A tryptophan on a beta strand was the most distinctive residue of this binding site, which lay on a single-stranded DNA-binding protein from Chloroflexota. Other strands offered valines, leucines and threonines, while a nearby loop carried charged side chains.

Target sequence: MSLEMHVIGGYVGSDPETREVNGREEPQQVTSFSVAVNDSRRKDSPPTWYRVTAWNGLGNVVGQYVRKGDYVVVTADRLRVSTWEDRSGETRVTLELTASAVDFSANRRGETEAESEPKEEIPF

Starting nanobody (VHH): EVQLVESGGGLVQAGGSLRLFCAASGFTVSNYAMAWLRQAPGKRREWVALILSNGEILYADSVKDRFTISRDNAKNTVSLQMNSLKPEDTAIYFCARVQPFRADLWGQGTQVTVSS

Modelled complex:
């Protein structure tokens, strides 16, 4: 068995969504969001997108403080790929991380009112 | 104009090897996550191997340690070396470009048949 750790840094693609799921003993909360990771060495390439899930206490912090457009650094112990077909018949291929830590940018917190977010067309 | 073309499929005995190739035109493979997927008769399409634009590689558990994905940026190709083949690996193999959360460009597929 090998140890695995993944660290990504990128911009949040949509406000995190929190939902409650049934656990065996207690309801658990899960917060999910997407992160776009750009390669600064290849400015013309599209970003790599990850779906990030944060559970319980970490998920609550993310849901409360992280917003679309924030820069975050996500640490996870495992990267998984899932595939499925959506209702339109497209094959979905998702890079999934379960976060063990999320670090968010202080710059976002300092710009509380000045500008509306740019209009962006982000799939999902 | 953008296109993926797979080749290298064929018939092989169990325990044998094959190398699949995927030639891309109209875009640069190193800018995208590129995947191999396969579909056996009567089954859903499943992912096999993925190479990210940064070079990070992932494999499905069923093929780990037997299959190797690689990318040749000079030739703009993606390859899948398949070793220790089993009858369960019999499928049409597809090369795909992965955009945000979906495969948005596919090759025509190449048949791999592993006889017992």
């Amino acid at each position: 068995m090998s140890l695995e750790m993944h660290v990504i840094g990128g911009y949040v693609g949509s406000d995190p969504e929190t939902r409650e799921v049934n656990g065996r003993e207690e309801p658990q909360q899960v917060t999910s969001f997407s992160v776009a990771v750009n390669d600064s060495r290849r400015k013309d390439s599209p970003p790599t997108w990850y779906r990030v899930t944060a559970w319980n206490g970490l998920g609550n912090v993310v849901g409360q403080y992280v917003r679309k457009g924030d820069y975050v650094v996500v640490t996870a112990d495992r990267l998984r790929v899932s595939t499925w077909e959506d209702r339109s018949g497209e094959t979905r291929v998702t890079l999934e991380l379960t976060a063990s830590a999320v670090d968010f940018s202080a710059n976002r917190r300092g710009e509380t009112e000045a500008e509306s977010e740019p209009k962006e067309e982000i799939p999902f | 104009e953008v296109q993926l073309v797979e080749s290298g499929g064929g018939l092989v005995q169990a325990g044998g090897s094959l190398r699949l190739f995927c030639a891309a035109s109209g875009f640069t493979v190193s800018n995208y996550a590129m995947a191999w997927l396969r579909q056996a008769p009567g089954k859903r399409r499943e992912w096999v191997a993925l190479i990210l634009s940064n070079g990070e590689i992932l494999y499905a558990d069923s093929v780990k340690d037997r299959f190797t994905i690689s990318r040749d940026n000079a030739k703009n190709t993606v390859s899948l070396q398949m070793n220790s083949l089993k009858p369960e690996d019999t499928a049409i193999y597809f090369c795909a470009r992965v955009q945000p959360f979906r495969a948005d460009l596919w090759g025509q597929g190449t048949q791999v048949t592993v006889s017992s």

All structures and outcomes described here were computed predictions, untested by experiment. Residues were numbered sequentially along each chain, without an antibody numbering scheme.

In the starting design, the first baseline, the binder's CDR3 loop lay against target Trp49 and made backbone hydrogen bonds with the strand from Thr91 to Val93. CDR1 met the target loop at Ser45 and Pro46, and CDR2 covered a hydrophobic patch formed by Leu79, Val81 and Leu95.

## L58F

Binder Leu58, in CDR2, rested against target Leu79 and Val81. With phenylalanine in its place, the predicted interaction lost much of the baseline's strength. The mutant could not be placed reliably on the target, perhaps because a rigid ring fitted the patch less well than a branched aliphatic chain.

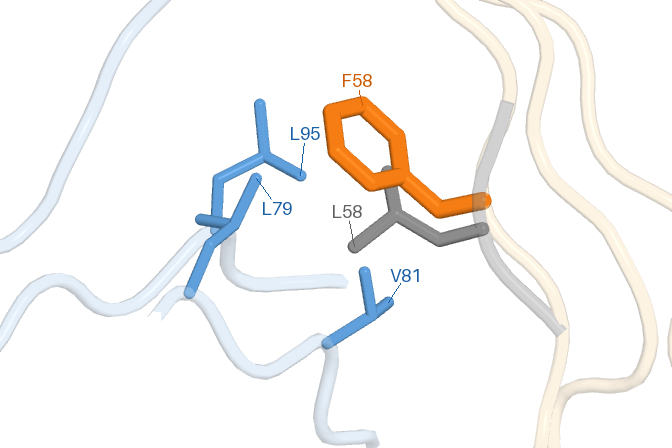
The L58F swap, with the old side chain in gray, the new one in orange, and target Leu79, Val81 and Leu95 in blue. Only one of the repeated predictions is pictured each time, with dashes for its possible hydrogen bonds; the discussion ignores those that don't recur across predictions.

## Y32R

In CDR1, binder Tyr32 lay against target Pro46. When it came to Y32R, modelled binding got far worse, and no dependable pose emerged. Aromatic rings pack well on proline, and flexible, charged arginine was probably a poor substitute.

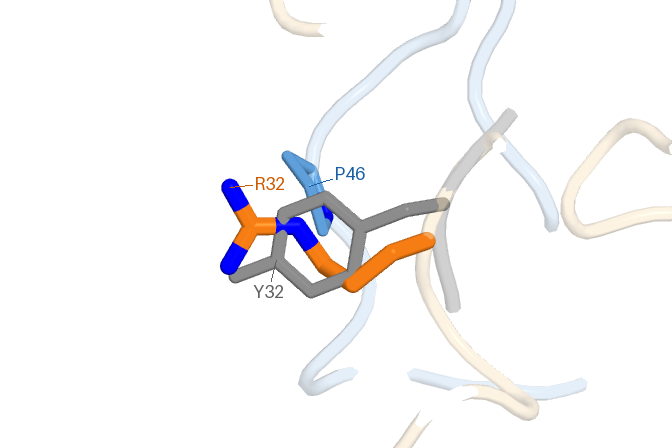
Y32R beside target Pro46.

## N31D and L50D

Aspartates replaced binder Asn31, which touched target Ser45 from CDR1, and Leu50, which touched target Leu95 from CDR2. Versus the baseline, this mutant was predicted to be much the weaker binder. Its position on the target was uncertain. Burying a charge on the hydrophobic patch was a plausible cost, although neither swap was tried alone.

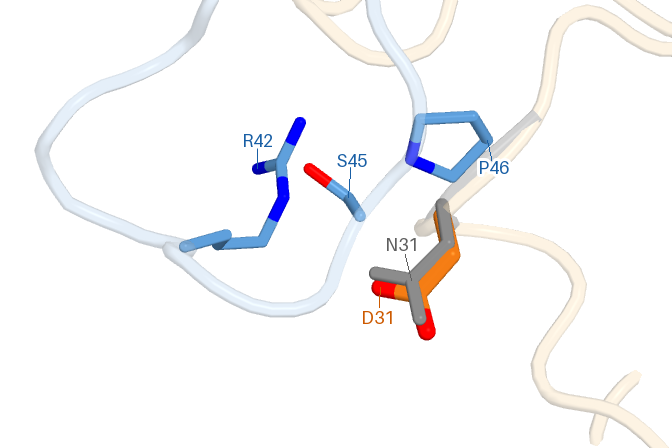
N31D, superimposed on the earlier design's pose, with target Arg42, Ser45 and Pro46.

## Y32Q and L50M

Glutamine replaced the binder's ring against target Pro46, and methionine replaced its Leu50 beside target Leu95. The computed interaction lost strength against the baseline. Gln32 only grazed Pro46, and Met50 lay against target Val81 instead. Binder Asn31 also left target Ser45, while the backbone of binder Ser30 gained a hydrogen bond to target Arg42. Looser CDR1 packing may have contributed to the loss.

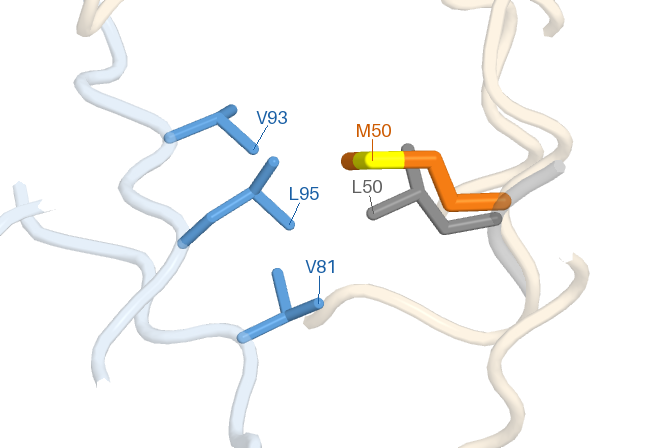
L50M among target Val81, Val93 and Leu95.

## S53P

Binder Ser53, in CDR2, hydrogen-bonded to target Thr48 and, through its backbone, to Arg42. With S53P, predicted binding got better, and this mutant became the baseline. Proline gave up both bonds and merely brushed Thr48, so the contacts did not explain the gain. Its ring restricts backbone rotation and may have held the loop in a suitable shape.

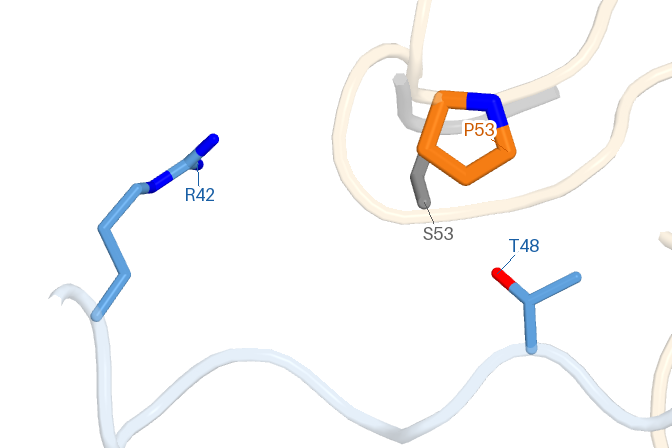
S53P near target Arg42 and Thr48.

## Y32I and V98A

Isoleucine replaced binder Tyr32 against target Pro46, and alanine replaced CDR3 residue Val98 against target Val93. This mutant was expected to bind far more weakly than the baseline. Both contacts survived and binder Asn31 reached target Arg42, but the salt bridge from binder Arg102 to target Glu90 disappeared. The smaller side chains may have touched the same partners without filling the same space.

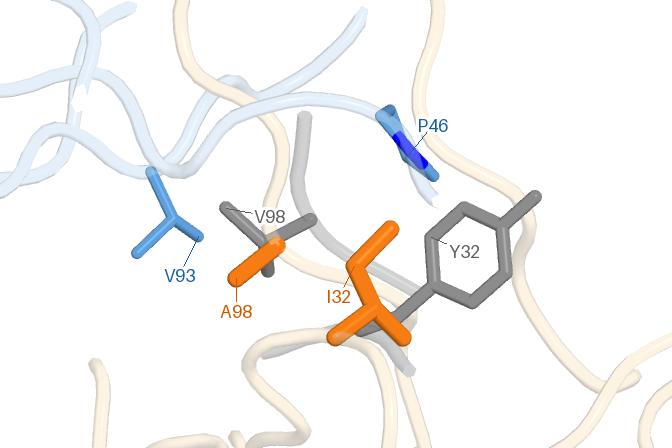
Y32I and V98A with target Pro46 and Val93.

## Y32G

Glycine at binder position 32 removed the whole side chain that had met target Pro46. The modelled interaction lost a great deal of strength, and no reliable pose was found. As with the earlier swaps here, the missing ring was a likely cause, and glycine may also have loosened CDR1.

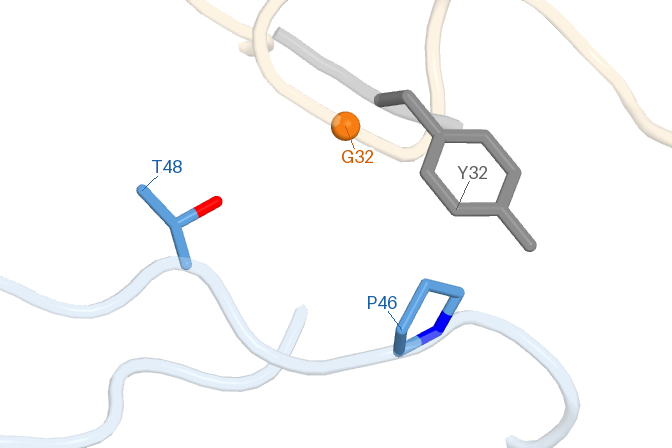
Y32G near target Pro46 and Thr48.

## N31W and P100W

Tryptophans replaced binder Asn31, beside target Ser45, and CDR3 residue Pro100, against target Trp49. For this pair, computed binding improved, and both swaps joined S53P in the baseline. Trp31 spread across target Arg42, Asp44 and Ser45, while Trp100 kept the contact with Trp49. Broader coverage of the loop or ring-to-ring packing could have helped, but their shares could not be separated.

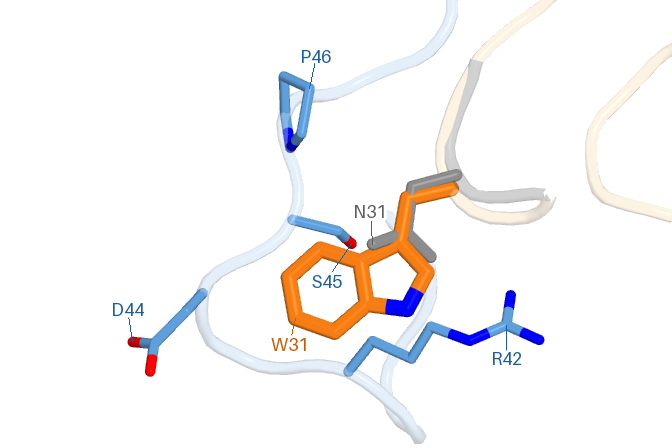
N31W with target Arg42, Asp44, Ser45 and Pro46.

## E56D and F101L

Binder Glu56, in CDR2, hydrogen-bonded to target His6. Binder Phe101, in CDR3, nestled among target Ser34, Trp49, Tyr50, Arg51 and Thr94. With aspartate and leucine in their respective places, the mutant was predicted to be a weaker binder than the baseline. Asp56 made no lasting contact, and Leu101 lost Ser34 and Arg51 while keeping the backbone bond to target Val93. Both replacements were apparently too short to reach all their former partners.

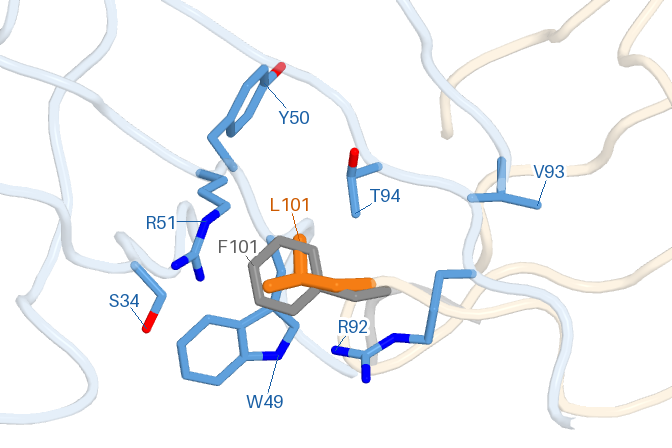
F101L among target residues including Ser34, Trp49, Tyr50, Arg51 and Thr94.

## R102L

Binder Arg102, in CDR3, formed a salt bridge with target Glu90 and lay alongside target Arg92. With leucine there, the predicted interaction kept roughly the strength of the baseline, and the swap was not carried forward. Leu102 touched both target residues. Losing the salt bridge may have been offset by removing a positive charge next to Arg92.

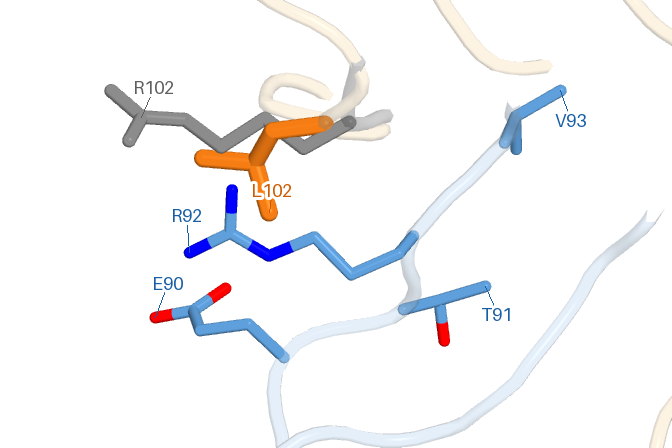
R102L beside the target strand from Glu90 to Val93.

## E56D and F101W

Aspartate again replaced binder Glu56, the partner of target His6, while tryptophan replaced binder Phe101 in the pocket beside target Trp49. Modelled binding got far worse. Asp56 lost the hydrogen bond, but Trp101 kept all of phenylalanine's partners, leaving the size of the drop unexplained by contacts. The larger ring may have strained the fit.

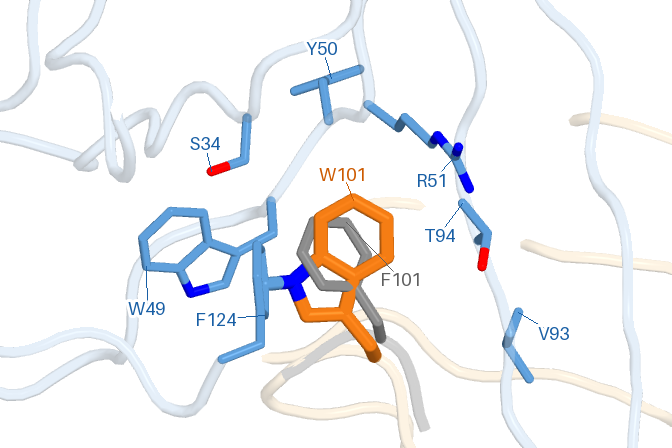
F101W with target residues including Ser34, Trp49, Tyr50, Arg51 and Phe124.

## P53K and E56I

Lysine replaced binder Pro53, which now lightly touched target Arg42 and Thr48, and isoleucine replaced binder Glu56 opposite target His6. Versus the baseline, this was the weaker binder in the prediction. Lys53 hydrogen-bonded to target Ser45 and the backbone of Pro46, whereas Ile56 only skimmed target Leu79. The new bonds may not have repaid the loss of proline's rigidity, though isoleucine could also have been responsible.

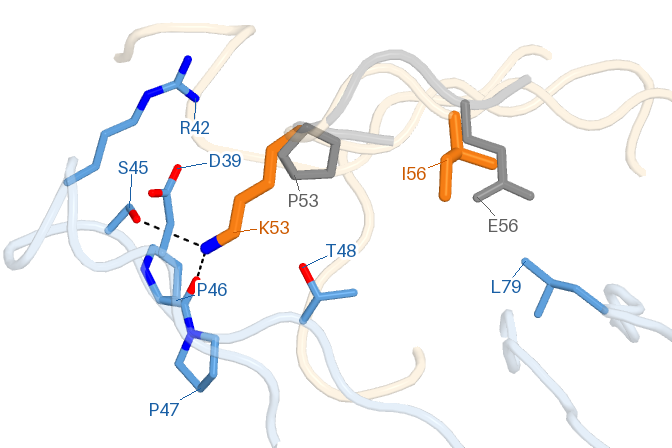
P53K and E56I with target residues including Arg42, Ser45, Pro46, Thr48 and Leu79.

## L58K

Lysine took the place of binder Leu58 on target Leu79 and Val81. The computed interaction fell far below the baseline in strength. Yet Lys58 kept both contacts, adding a salt bridge to target Glu4 and a hydrogen bond to the Leu79 backbone. Leucine's shape probably suited the patch better, and stripping water from a charged group can cost more than its new bonds return.

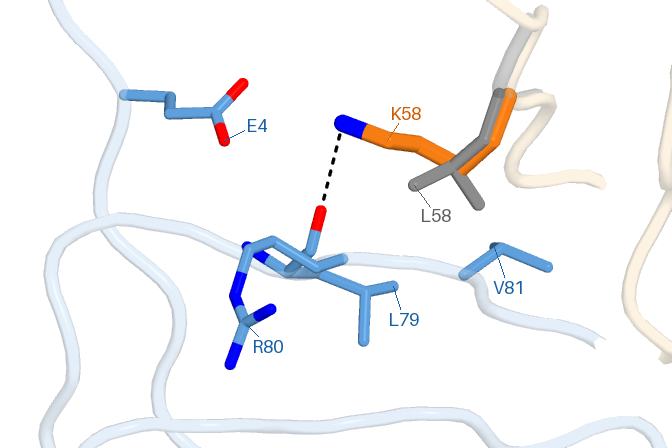
L58K with target Glu4, Leu79, Arg80 and Val81.

## L58A and F101L

Two binder side chains shrank together: Leu58, on target Leu79 and Val81, and Phe101, in the pocket beside target Trp49. Here predicted binding got much worse. Ala58 reached only Leu79, and Leu101 packed only against Trp49, although its backbone bonded to target Arg92 and Val93. Binder Leu52 gained contact with target Tyr50, and binder Asp61 formed a salt bridge with target Arg78, but these apparently could not offset thinner packing at both sites.

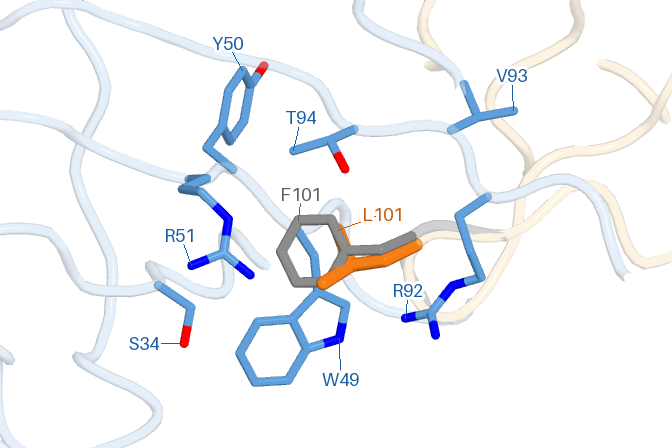
F101L with target residues including Trp49, Arg92 and Val93.

## E56G

Glycine replaced binder Glu56, removing the side chain bonded to target His6. The mutant was expected to bind about as well as the baseline, which was retained. Gly56 had no stable contact, while the backbone of binder Phe101 gained a hydrogen bond to target Arg92. The His6 bond thus seemed dispensable. This cast suspicion on the swaps earlier paired with E56D and E56I, without proving aspartate or isoleucine harmless.

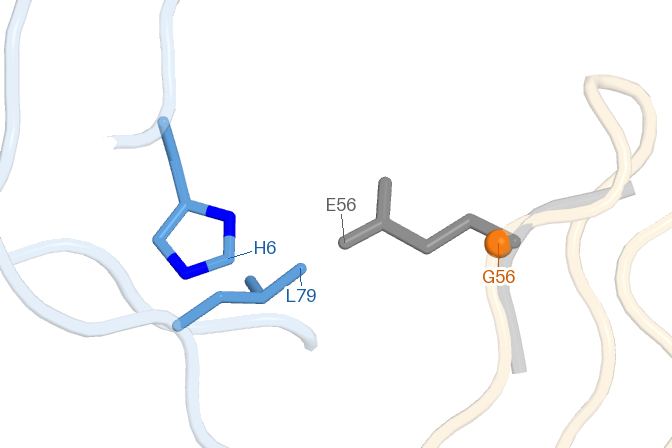
E56G near target His6 and Leu79.

## L58P and V98P

Prolines replaced binder Leu58, on target Leu79 and Val81, and binder Val98, on target Val93. The modelled interaction lost much of its strength. Pro58 retained Val81 and Pro98 retained Val93, but the nanobody shifted. Binder Trp100 picked up target Thr48, Arg92 and Leu95, while Phe101 lost target Tyr50, Thr94 and its backbone bond to Val93. Either proline may have distorted the backbone supporting the interface.

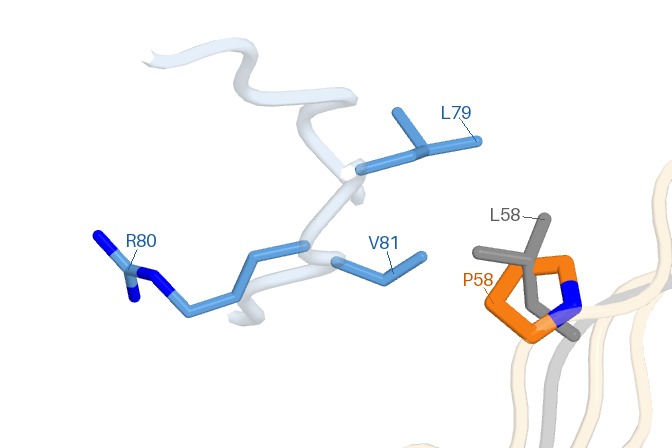
L58P beside target Leu79, Arg80 and Val81.

## L52P and A103R

Proline replaced CDR2 residue Leu52, which leaned on target Leu95, and arginine replaced CDR3 residue Ala103, whose backbone paired with that of target Thr91. Versus the baseline, this mutant was predicted to be far the weaker binder. It had no trustworthy pose, so lost leucine packing and crowding by arginine remained only possible explanations.

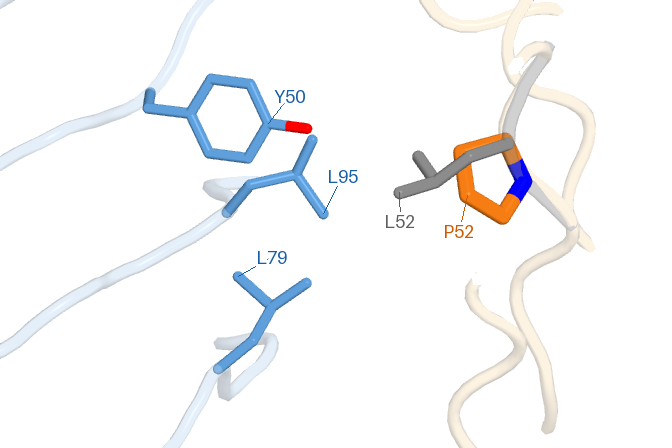
L52P, superimposed on the earlier design's pose, with target Tyr50, Leu79 and Leu95.

## A33V and W100H

Valine replaced CDR1 residue Ala33, which had no consistent target contact, and histidine replaced binder Trp100 against target Trp49. With these swaps, computed binding got better, and both entered the baseline. Val33 lightly touched target Thr48 and Leu95, His100 stayed against Trp49, and binder Leu50 lost contact with Leu95. Valine may have filled a small gap, or the smaller ring may have fitted more easily; neither was tested alone.

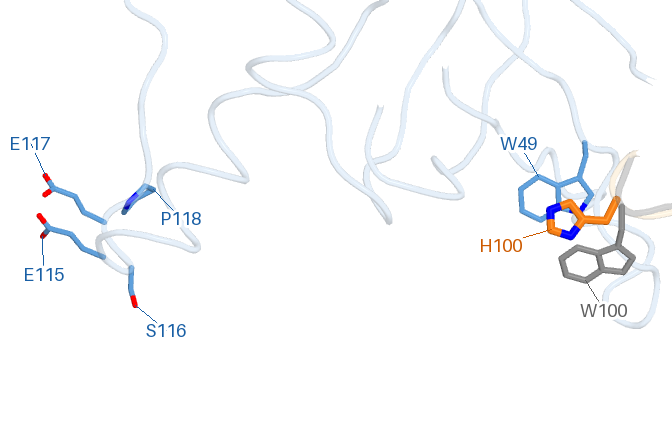
W100H with target Trp49 and the stretch from Glu115 to Pro118.

## The final design

The best design carried N31W, A33V, S53P and P100H relative to the start. It was predicted to bind far better than the starting nanobody, with a confidently modelled interface.

Final sequence: EVQLVESGGGLVQAGGSLRLFCAASGFTVSWYVMAWLRQAPGKRREWVALILPNGEILYADSVKDRFTISRDNAKNTVSLQMNSLKPEDTAIYFCARVQHFRADLWGQGTQVTVSS

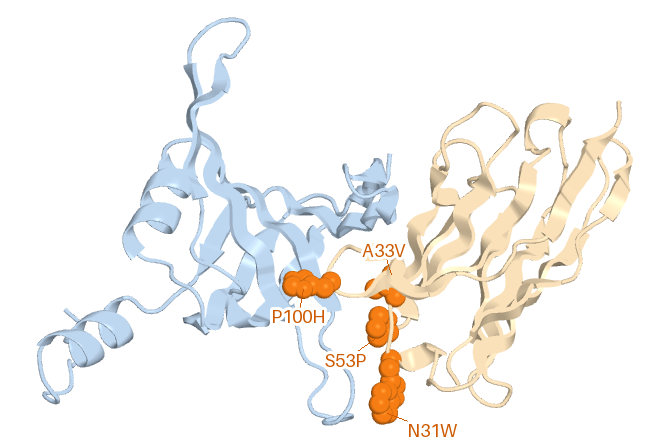
The final complex, with the target in pale blue, the binder in pale orange and side chains that differ from the start as orange spheres.

The predictions favored close packing in three regions. In CDR3, they preferred phenylalanine at 101 in the pocket beside target Trp49, a ring at 100 against that tryptophan, and valine at 98, with backbone hydrogen bonds to target Thr91 and Val93. In CDR2, they favored leucines at 50, 52 and especially 58 over the hydrophobic patch, along with proline at 53. In CDR1, they favored tyrosine at 32 against target Pro46, while Trp31 and Val33 were supported only as members of paired swaps. Framework Trp47 and Trp106 also touched the target but were never varied.

Binder Glu56 and Arg102 could each give up a polar bond at little predicted cost, and extra hydrogen bonds or salt bridges did not ensure a gain. The changes to avoid were loss of the ring at 32 and charge or added bulk at 58. On the less direct evidence of paired swaps, the predictions also disfavored charge at 50, a smaller or larger side chain at 101, and proline at 52, 58 or 98.